Designing a nanobody against an anaerobic benzoate catabolism transcriptional regulator

The target is the anaerobic benzoate catabolism transcriptional regulator from Coriobacteriia, or possibly one domain of it.

Target sequence: MDESRFRNTRIELGSTIKRLRVAQGLSQRKLALMIGMDYSYICNIENGRANASIDALLKIADGLGVRLRDLIP

Starting nanobody, numbered sequentially along the chain: QVQLVESGGALVQPGGSLRLSCAASGFTFSSYLMSWYRQAPGKEREWVAAINRSSGRTSYEDSVKGRFTISRDDARNTVYLQMNSLKPEDTAVYYCARPALTSSSPELYWGQGTQVTVSS

Predicted structure:
């Protein structure tokens, strides 16, 4: 399986999270605080550097007030 | 039509208390995370507190933790902010907010705001 395709998907997912967070006036630290997640993990997810677990994505979706499917490219 | 109407803002002395209310209409209130934001003069609007759906998890910005309590009453479509031990730096217009879920507008929905002034 082509790992560059997985990295591209992670980058797209992270970009969506960043767009929604910024549109709501939230810093990465504020989002982390809202959802009880490590700030650096959010940063890595947003930059496509992390293979985010489904539970992490569910927490992020809940914190941003969207459905999980709204995060998935 | 989504509507959020904040109320309860007033002039209070330092150390005082206020309870803000936000009446919501035009959407299924119980399905949404609700937040309070505030904007001090000359500053950007900043997040203060959030309460997740289903009477869920609450969270607070560090400067208000222990002094402010967010709550919701899904039967009355209302979110509250109980503010205790108020300080002059809490002076701001307070907005309640709901995330926008549509692809055409990834912004928050918020109301007109309610003014809180903490001054001796």

All structures and outcomes here are computed predictions, and none is measured in an assay.

Candidate 1. In the binder's CDR2, Asn52 changes to Tyr and Ser59 to Leu. Asn52 grazes target Asp62, while Ser59 rests on target Met34 and hydrogen-bonds to its backbone. Against the starting design, the prediction is worse. No reliable pose emerges, so loss of the serine's hydrogen bond is only a possible cause. The starting design remains the parent, the best so far.

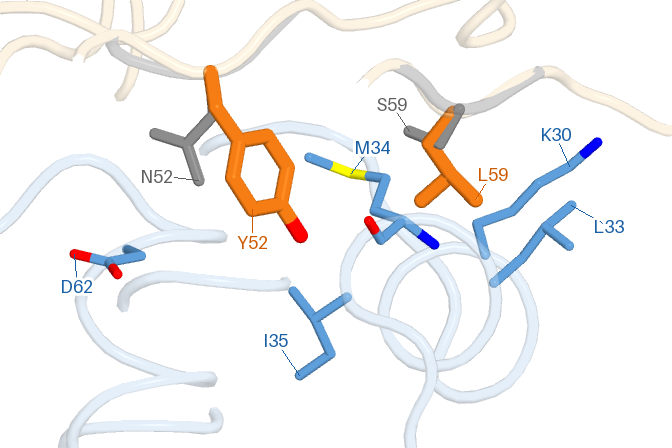
Asn52 to Tyr and Ser59 to Leu laid onto the parent's pose, with old side chains gray, new ones orange, and target residues, including Met34 and Asp62, blue. Throughout, dashed lines are the polar contacts of just the one model drawn; the text goes by what most predictions agree on, which may be fewer bonds.

Candidate 2. Binder Leu33 in CDR1, which lies against target Met34 and Gly63, changes to Lys, and Asn52, at the edge of target Asp62, to Leu. Under these changes, predicted affinity moves upward. Lys33 hydrogen-bonds to target Gln24 and the Gly63 backbone, and Leu52 contacts target Met34 and Asp62, though binder Pro99 leaves target Leu64. Lysine's long reach to polar partners and leucine's nonpolar surface may both help. Both changes carry forward.

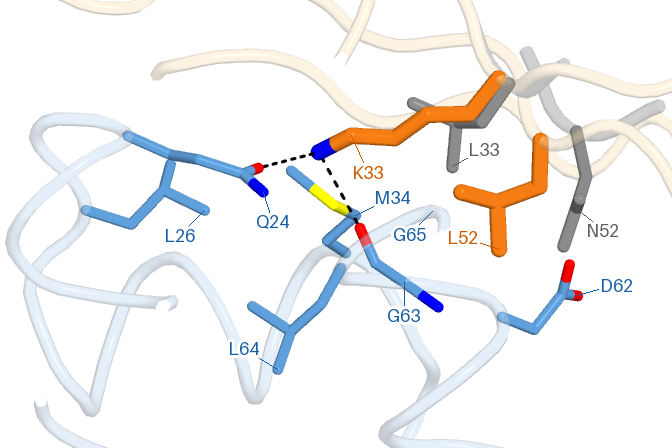
Binder Leu33 to Lys and Asn52 to Leu, with target Gln24, Met34, Asp62 and Gly63.

Candidate 3. The changes are Lys33 to Ala, Ser54 to Arg, Arg57 to Phe and Ser59 to Asn. Lys33 bonds to target Gln24 and Gly63, and Ser54 to target Asp62. Arg57 hydrogen-bonds to the backbone of target Leu33 and Met34 and leans on Ile35, while Ser59 touches target Met34. This mutant looks like a step backward in the model. Its placement is uncertain, plausibly because several hydrogen-bonding side chains go at once.

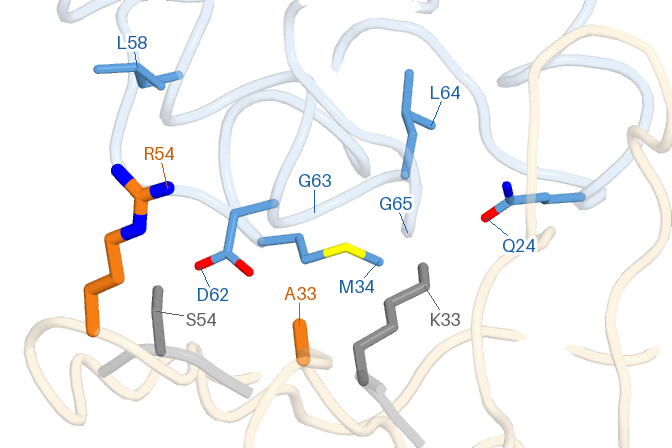
Lys33 to Ala and Ser54 to Arg, with target Gln24, Asp62 and Gly63.

Candidate 4. Arg57, which holds the backbone of target Leu33 and Met34, changes to Val, and Leu108 in CDR3, against target Gln24, to Thr. Relative to the parent, predicted binding deteriorates. Val57 makes no lasting contact, and binder Ser54 and Pro106 lose contacts too. Thr108 gains a hydrogen bond to the target Ala23 backbone, apparently too little to compensate. Valine has neither arginine's reach nor its side-chain donors.

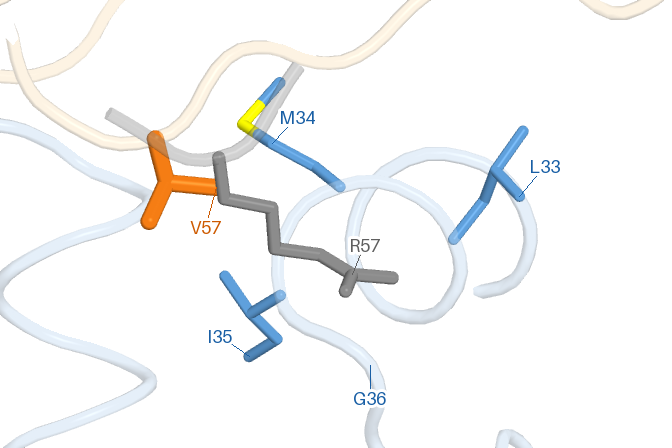
Arg57 to Val, with target Leu33, Met34 and Ile35.

Candidate 5. In CDR3, Pro99, against target Gly65, changes to Thr, and Ser103, against target Asp70, to Asn. Against the parent, the prediction is about equivalent. Thr99 only brushes target Gln24, Leu64 and Gly65, and Asn103 meets target Thr16. This seems to trade one set of modest contacts for another, and the parent stays.

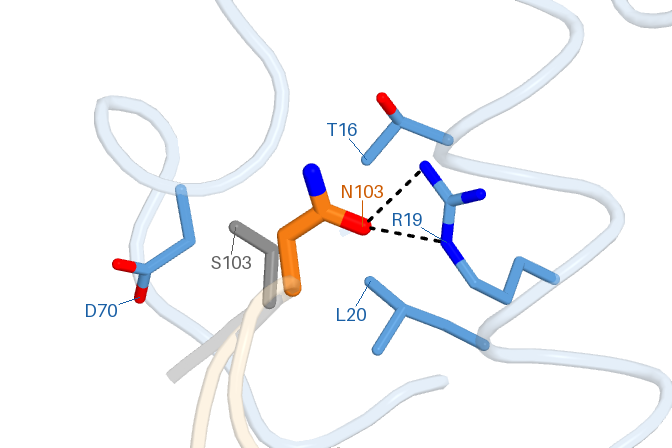
Ser103 to Asn, with target Thr16 and Asp70.

Candidate 6. Arg57 changes to Phe and Leu108 to Thr. The arginine engages target Leu33, Met34 and Ile35, and the leucine target Gln24. Under this pair, modelled affinity moves downward. The model settles on no clear pose. Like valine, phenylalanine offers backbone carbonyls no side-chain hydrogen bond, but both candidates also contain Thr108, so the causes cannot be separated.

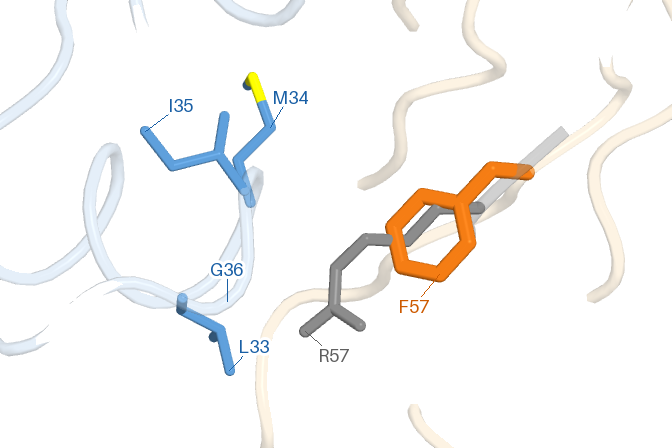
Arg57 to Phe, with target Leu33, Met34 and Ile35.

Candidate 7. The changes are Ser55 to Asn, Ala100 to Trp, Thr102 to Gln and Leu108 to Tyr. Ser55 skims target Asp62, Leu108 rests on target Gln24, and the other two have no consistent partner. The prediction looks like a step backward. There is no dependable pose to explain it, although four larger side chains could crowd the interface or reshape the loops.

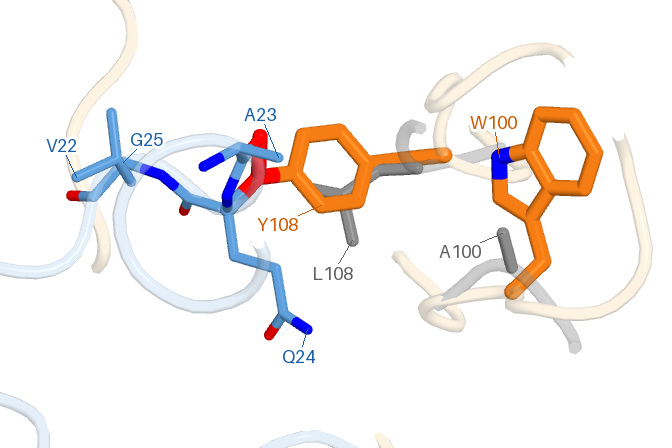
Leu108 to Tyr and Ala100 to Trp, with target Ala23 and Gln24.

Candidate 8. Ala50 changes to Gly, Arg53 to Tyr, Ser54 to Lys and Leu101 to Asn. Ala50 touches target Met34 and Leu101 grazes target Val66, while target Asp62 takes a salt bridge from Arg53 and a hydrogen bond from Ser54. Relative to the parent, computed binding deteriorates. Gly50 loses steady contact, Tyr53 and Asn101 only brush the target, and Lys54 lies against target Asp62 without bonding. Lost polar bonds and thinner packing probably both count.

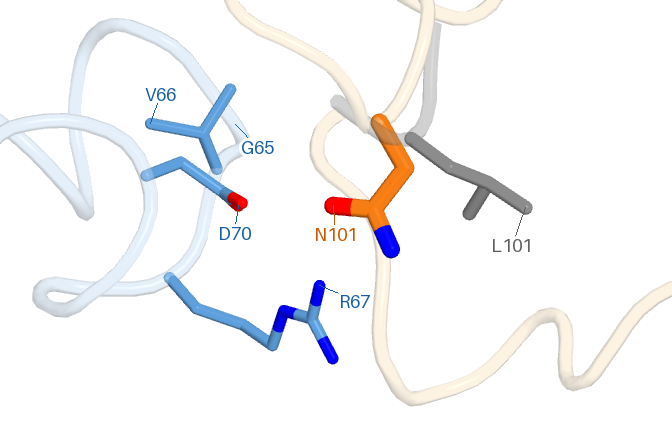
Leu101 to Asn, with target Gly65, Val66, Arg67 and Asp70.

Candidate 9. Arg57 changes to His and Ser59 to Asp. Arg57 bonds to the backbone of target Leu33 and Met34, and Ser59 sits against that methionine. Against the parent, the computed result is worse. The new contacts cannot be trusted, but histidine may be too short, and aspartate may be repelled by backbone carbonyl oxygens.

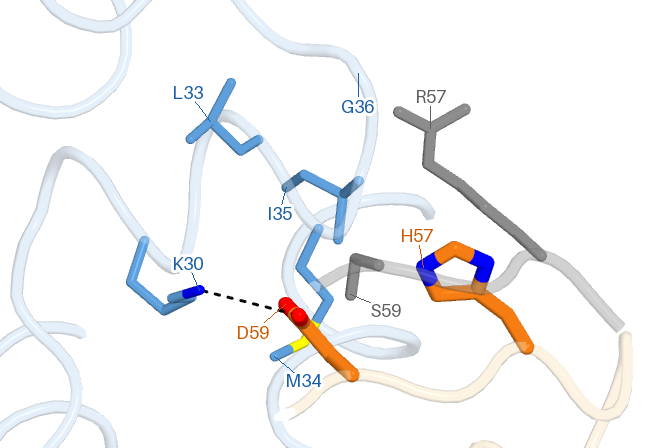
Arg57 to His and Ser59 to Asp, with target Lys30, Leu33 and Met34.

Candidate 10. Ser54, hydrogen-bonded to target Asp62, changes to Leu, and Pro106 in CDR3, touching target Ala23, to Phe. Under these changes, predicted affinity moves sharply upward. Phe106 spreads over target Leu20, Ala23, Gln24 and Val66. Leu54 rests on target Asp62 and bonds to it through its own backbone. Binder Ser55 gains bonds to that aspartate, and Ser59 regains its bond to target Met34. Covering a largely nonpolar patch and seating CDR2 better may both contribute. This becomes the parent.

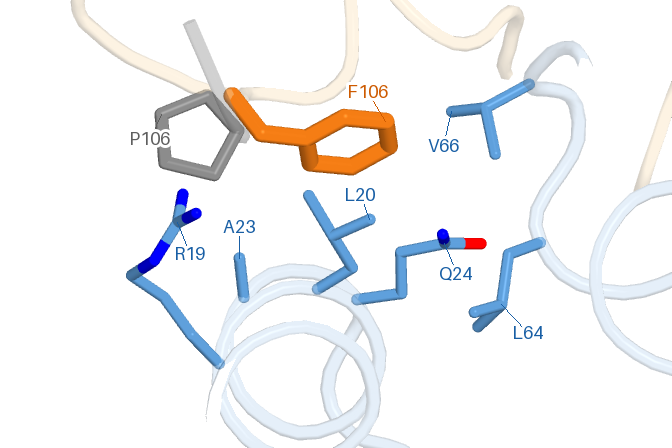
Pro106 to Phe, with target Leu20, Ala23, Gln24 and Val66.

Candidate 11. Arg57 changes to Ser and Ser59 to Phe. Both old residues hydrogen-bond to the target Met34 backbone, and Arg57 also engages target Leu33 and Ile35. In the model, this mutant looks like a large step backward. No convincing complex forms, perhaps because serine cannot span arginine's distance and phenylalanine lacks serine's hydroxyl.

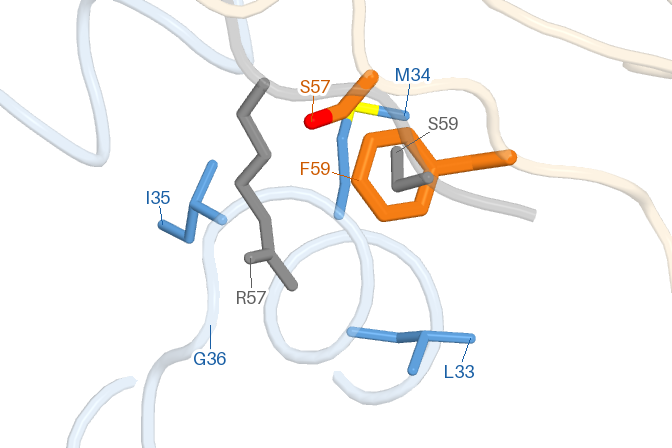
Ser59 to Phe and Arg57 to Ser, with target Leu33, Met34 and Ile35.

Candidate 12. Lys33 changes to Ile and Leu52 to Arg. Lys33 bonds to target Gln24 and Gly63 and lies along Leu64 and Gly65, while Leu52 covers target Met34, Asp62 and Gly63. Relative to the parent, predicted binding deteriorates greatly. The pose is unresolved. Isoleucine cannot make lysine's side-chain bonds, and arginine may bury a charge where leucine fits.

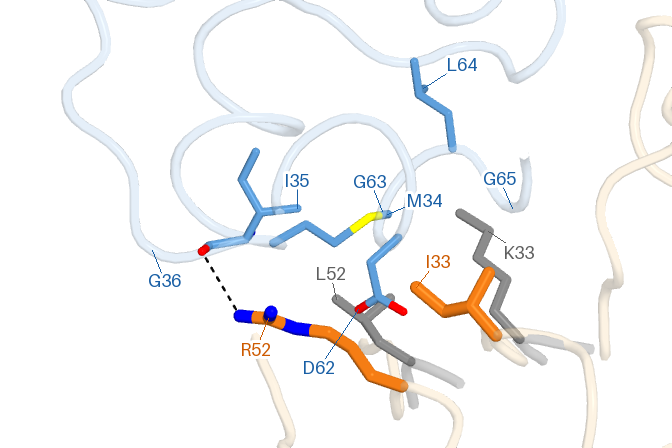
Lys33 to Ile and Leu52 to Arg, with target Met34, Asp62 and Gly63.

Candidate 13. Ser103, now without a steady partner, changes to Gly, and Phe106, on target Leu20, Ala23, Gln24 and Val66, to Met. Against the parent, the prediction is better. Met106 keeps those partners except Val66, Gly103 stays free, and binder Pro99 leaves target Gly65. The contacts do not explain the gain, though a more flexible loop might settle more easily. Both changes are kept.

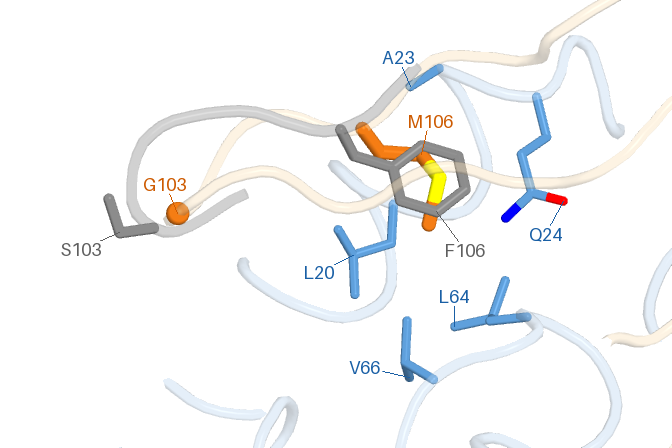
Phe106 to Met and Ser103 to Gly, with target Leu20, Ala23 and Gln24.

Candidate 14. Leu52, against target Met34, Asp62 and Gly63, changes to Tyr, and Arg53, now only grazing target Asp62, to Asn. Under this pair, expected affinity falls steeply. The binder cannot be placed with confidence. Tyr52 also appears in candidate 1, suggesting that the ring is too bulky here, though neither case isolates it.

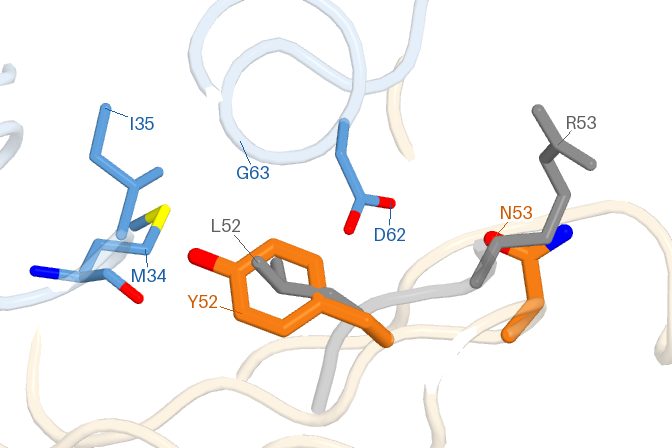
Leu52 to Tyr and Arg53 to Asn laid onto the parent's pose, with target Met34, Asp62 and Gly63.

Candidate 15. The changes are Phe29 to Val, Thr58 to Ile, Ser104 to Gly and Met106 to Leu. The first two have no stable target contact, Ser104 brushes target Arg19 and Leu20, and Met106 covers target Leu20, Ala23 and Gln24. The prediction looks like an improvement. Leu106 keeps the same partners, and the Gly104 backbone hydrogen-bonds to target Arg19. Binder Lys33 and Pro99 pick up target Met34 and Gly65 respectively, while binder Ser59 loses its hydrogen bond. A better-seated CDR3 is one possible reason. All four carry forward.

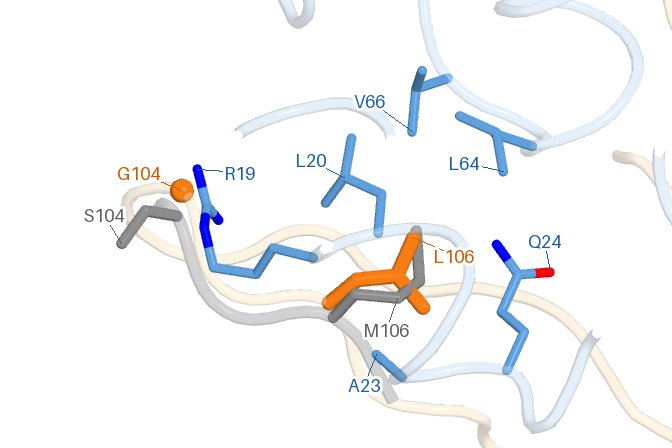
Met106 to Leu and Ser104 to Gly, with target Arg19, Leu20, Ala23 and Gln24.

Candidate 16. Ala50, against target Met34, changes to Trp, and Arg53, whose backbone now bonds to target Asp62, to Asp. Relative to the parent, modelled binding deteriorates severely. No credible pose results. Tryptophan may overfill the space beside the methionine, and the two aspartates may repel each other.

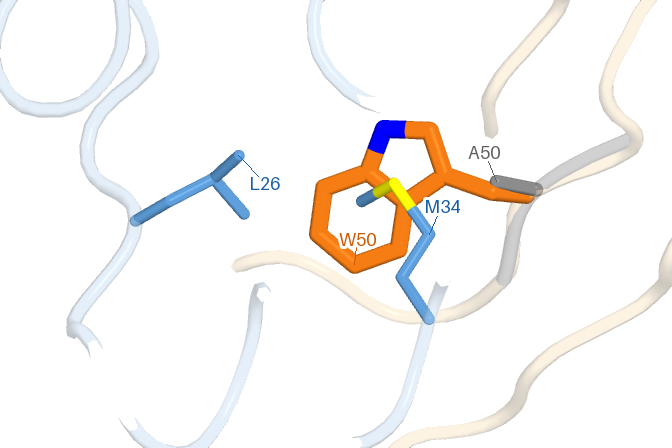
Ala50 to Trp, with target Leu26 and Met34.

Candidate 17. Leu54, on target Asp62, changes to Ile, and Leu106, on target Leu20, Ala23 and Gln24, to Pro. Against the parent, the prediction is worse. Ile54 preserves leucine's packing and backbone bond, whereas Pro106 has no steady contact and binder Leu101 leaves target Asp70. The short, rigid proline is therefore the likelier cause.

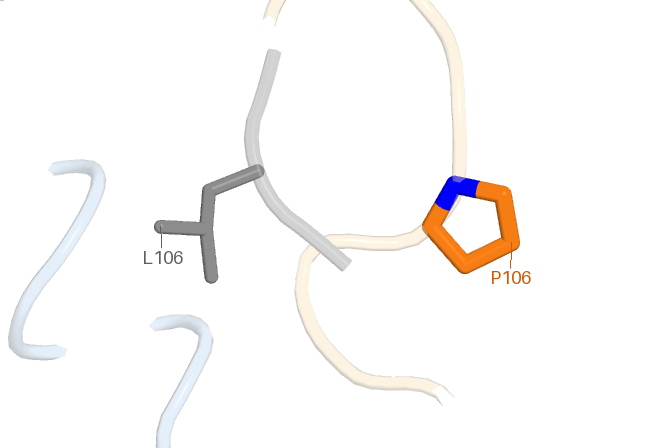
Leu106 to Pro, with the parent laid onto the new pose and no target residue near enough to draw.

Candidate 18. The changes are Lys33 to Thr, Ser55 to Thr, Arg57 to Thr and Gly104 to Ser. Lys33 bonds to target Gln24 and Gly63, Ser55 to target Asp62, Arg57 to target Leu33 and Met34, and Gly104 to target Arg19. Under these changes, predicted affinity moves far downward. Thr55 and Ser104 preserve their bonds, but Thr33 bonds to the target Asp62 backbone instead, and Thr57 only skims target Met34. New contacts, including a salt bridge from binder Glu46 to target Lys30, do not compensate. Shortening binder positions 33 and 57 is the probable cause.

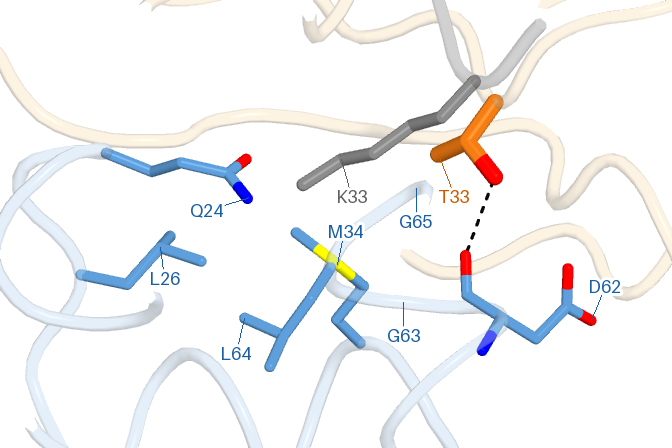
Lys33 to Thr, with target Gln24, Asp62 and Gly63.

The best design is candidate 15, which ranks far above the start and has a confidently predicted interface. It carries Phe29 to Val, Leu33 to Lys, Asn52 to Leu, Ser54 to Leu, Thr58 to Ile, Ser103 to Gly, Ser104 to Gly and Pro106 to Leu.

Final sequence: QVQLVESGGALVQPGGSLRLSCAASGFTVSSYKMSWYRQAPGKEREWVAAILRLSGRISYEDSVKGRFTISRDDARNTVYLQMNSLKPEDTAVYYCARPALTGGSLELYWGQGTQVTVSS

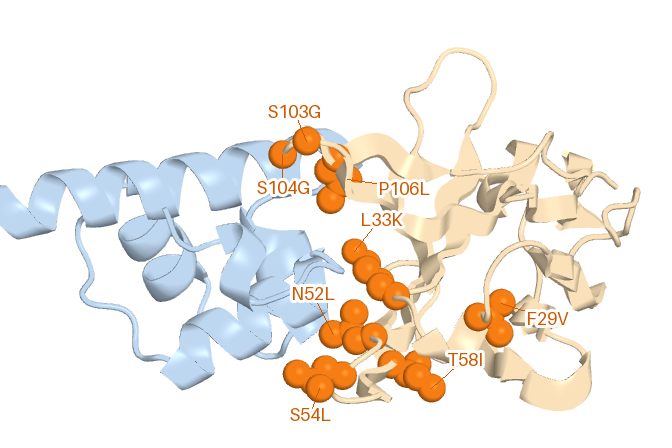
The final complex, with the target pale blue, the binder pale orange, and side chains that differ from the start as orange spheres.

Every candidate combines changes, so preferences at single positions are inferences. The predictions favor long hydrogen-bond donors at binder positions 33 and 57: Lys for target Gln24 and Gly63, and Arg for the backbone where the target helix ends at Leu33 to Ile35. Around target Met34 they favor a small Ala50 and an aliphatic Leu52. The binder's framework Trp47 also covers that methionine, and its Tyr37 bonds to the target Gln24 backbone, but neither is varied.

Target Asp62 is best met by the backbone of binder residues 53 to 55 and the Ser55 hydroxyl, with Leu54 alongside. In CDR3, the predictions favor a sizeable nonpolar residue at 106 for target Leu20, Ala23 and Gln24, with Leu and nearby glycines in the best design. They argue against shorter side chains at binder positions 33 and 57, bulky ones at 50 and 52, acidic ones at 53 and 59, and proline at 106.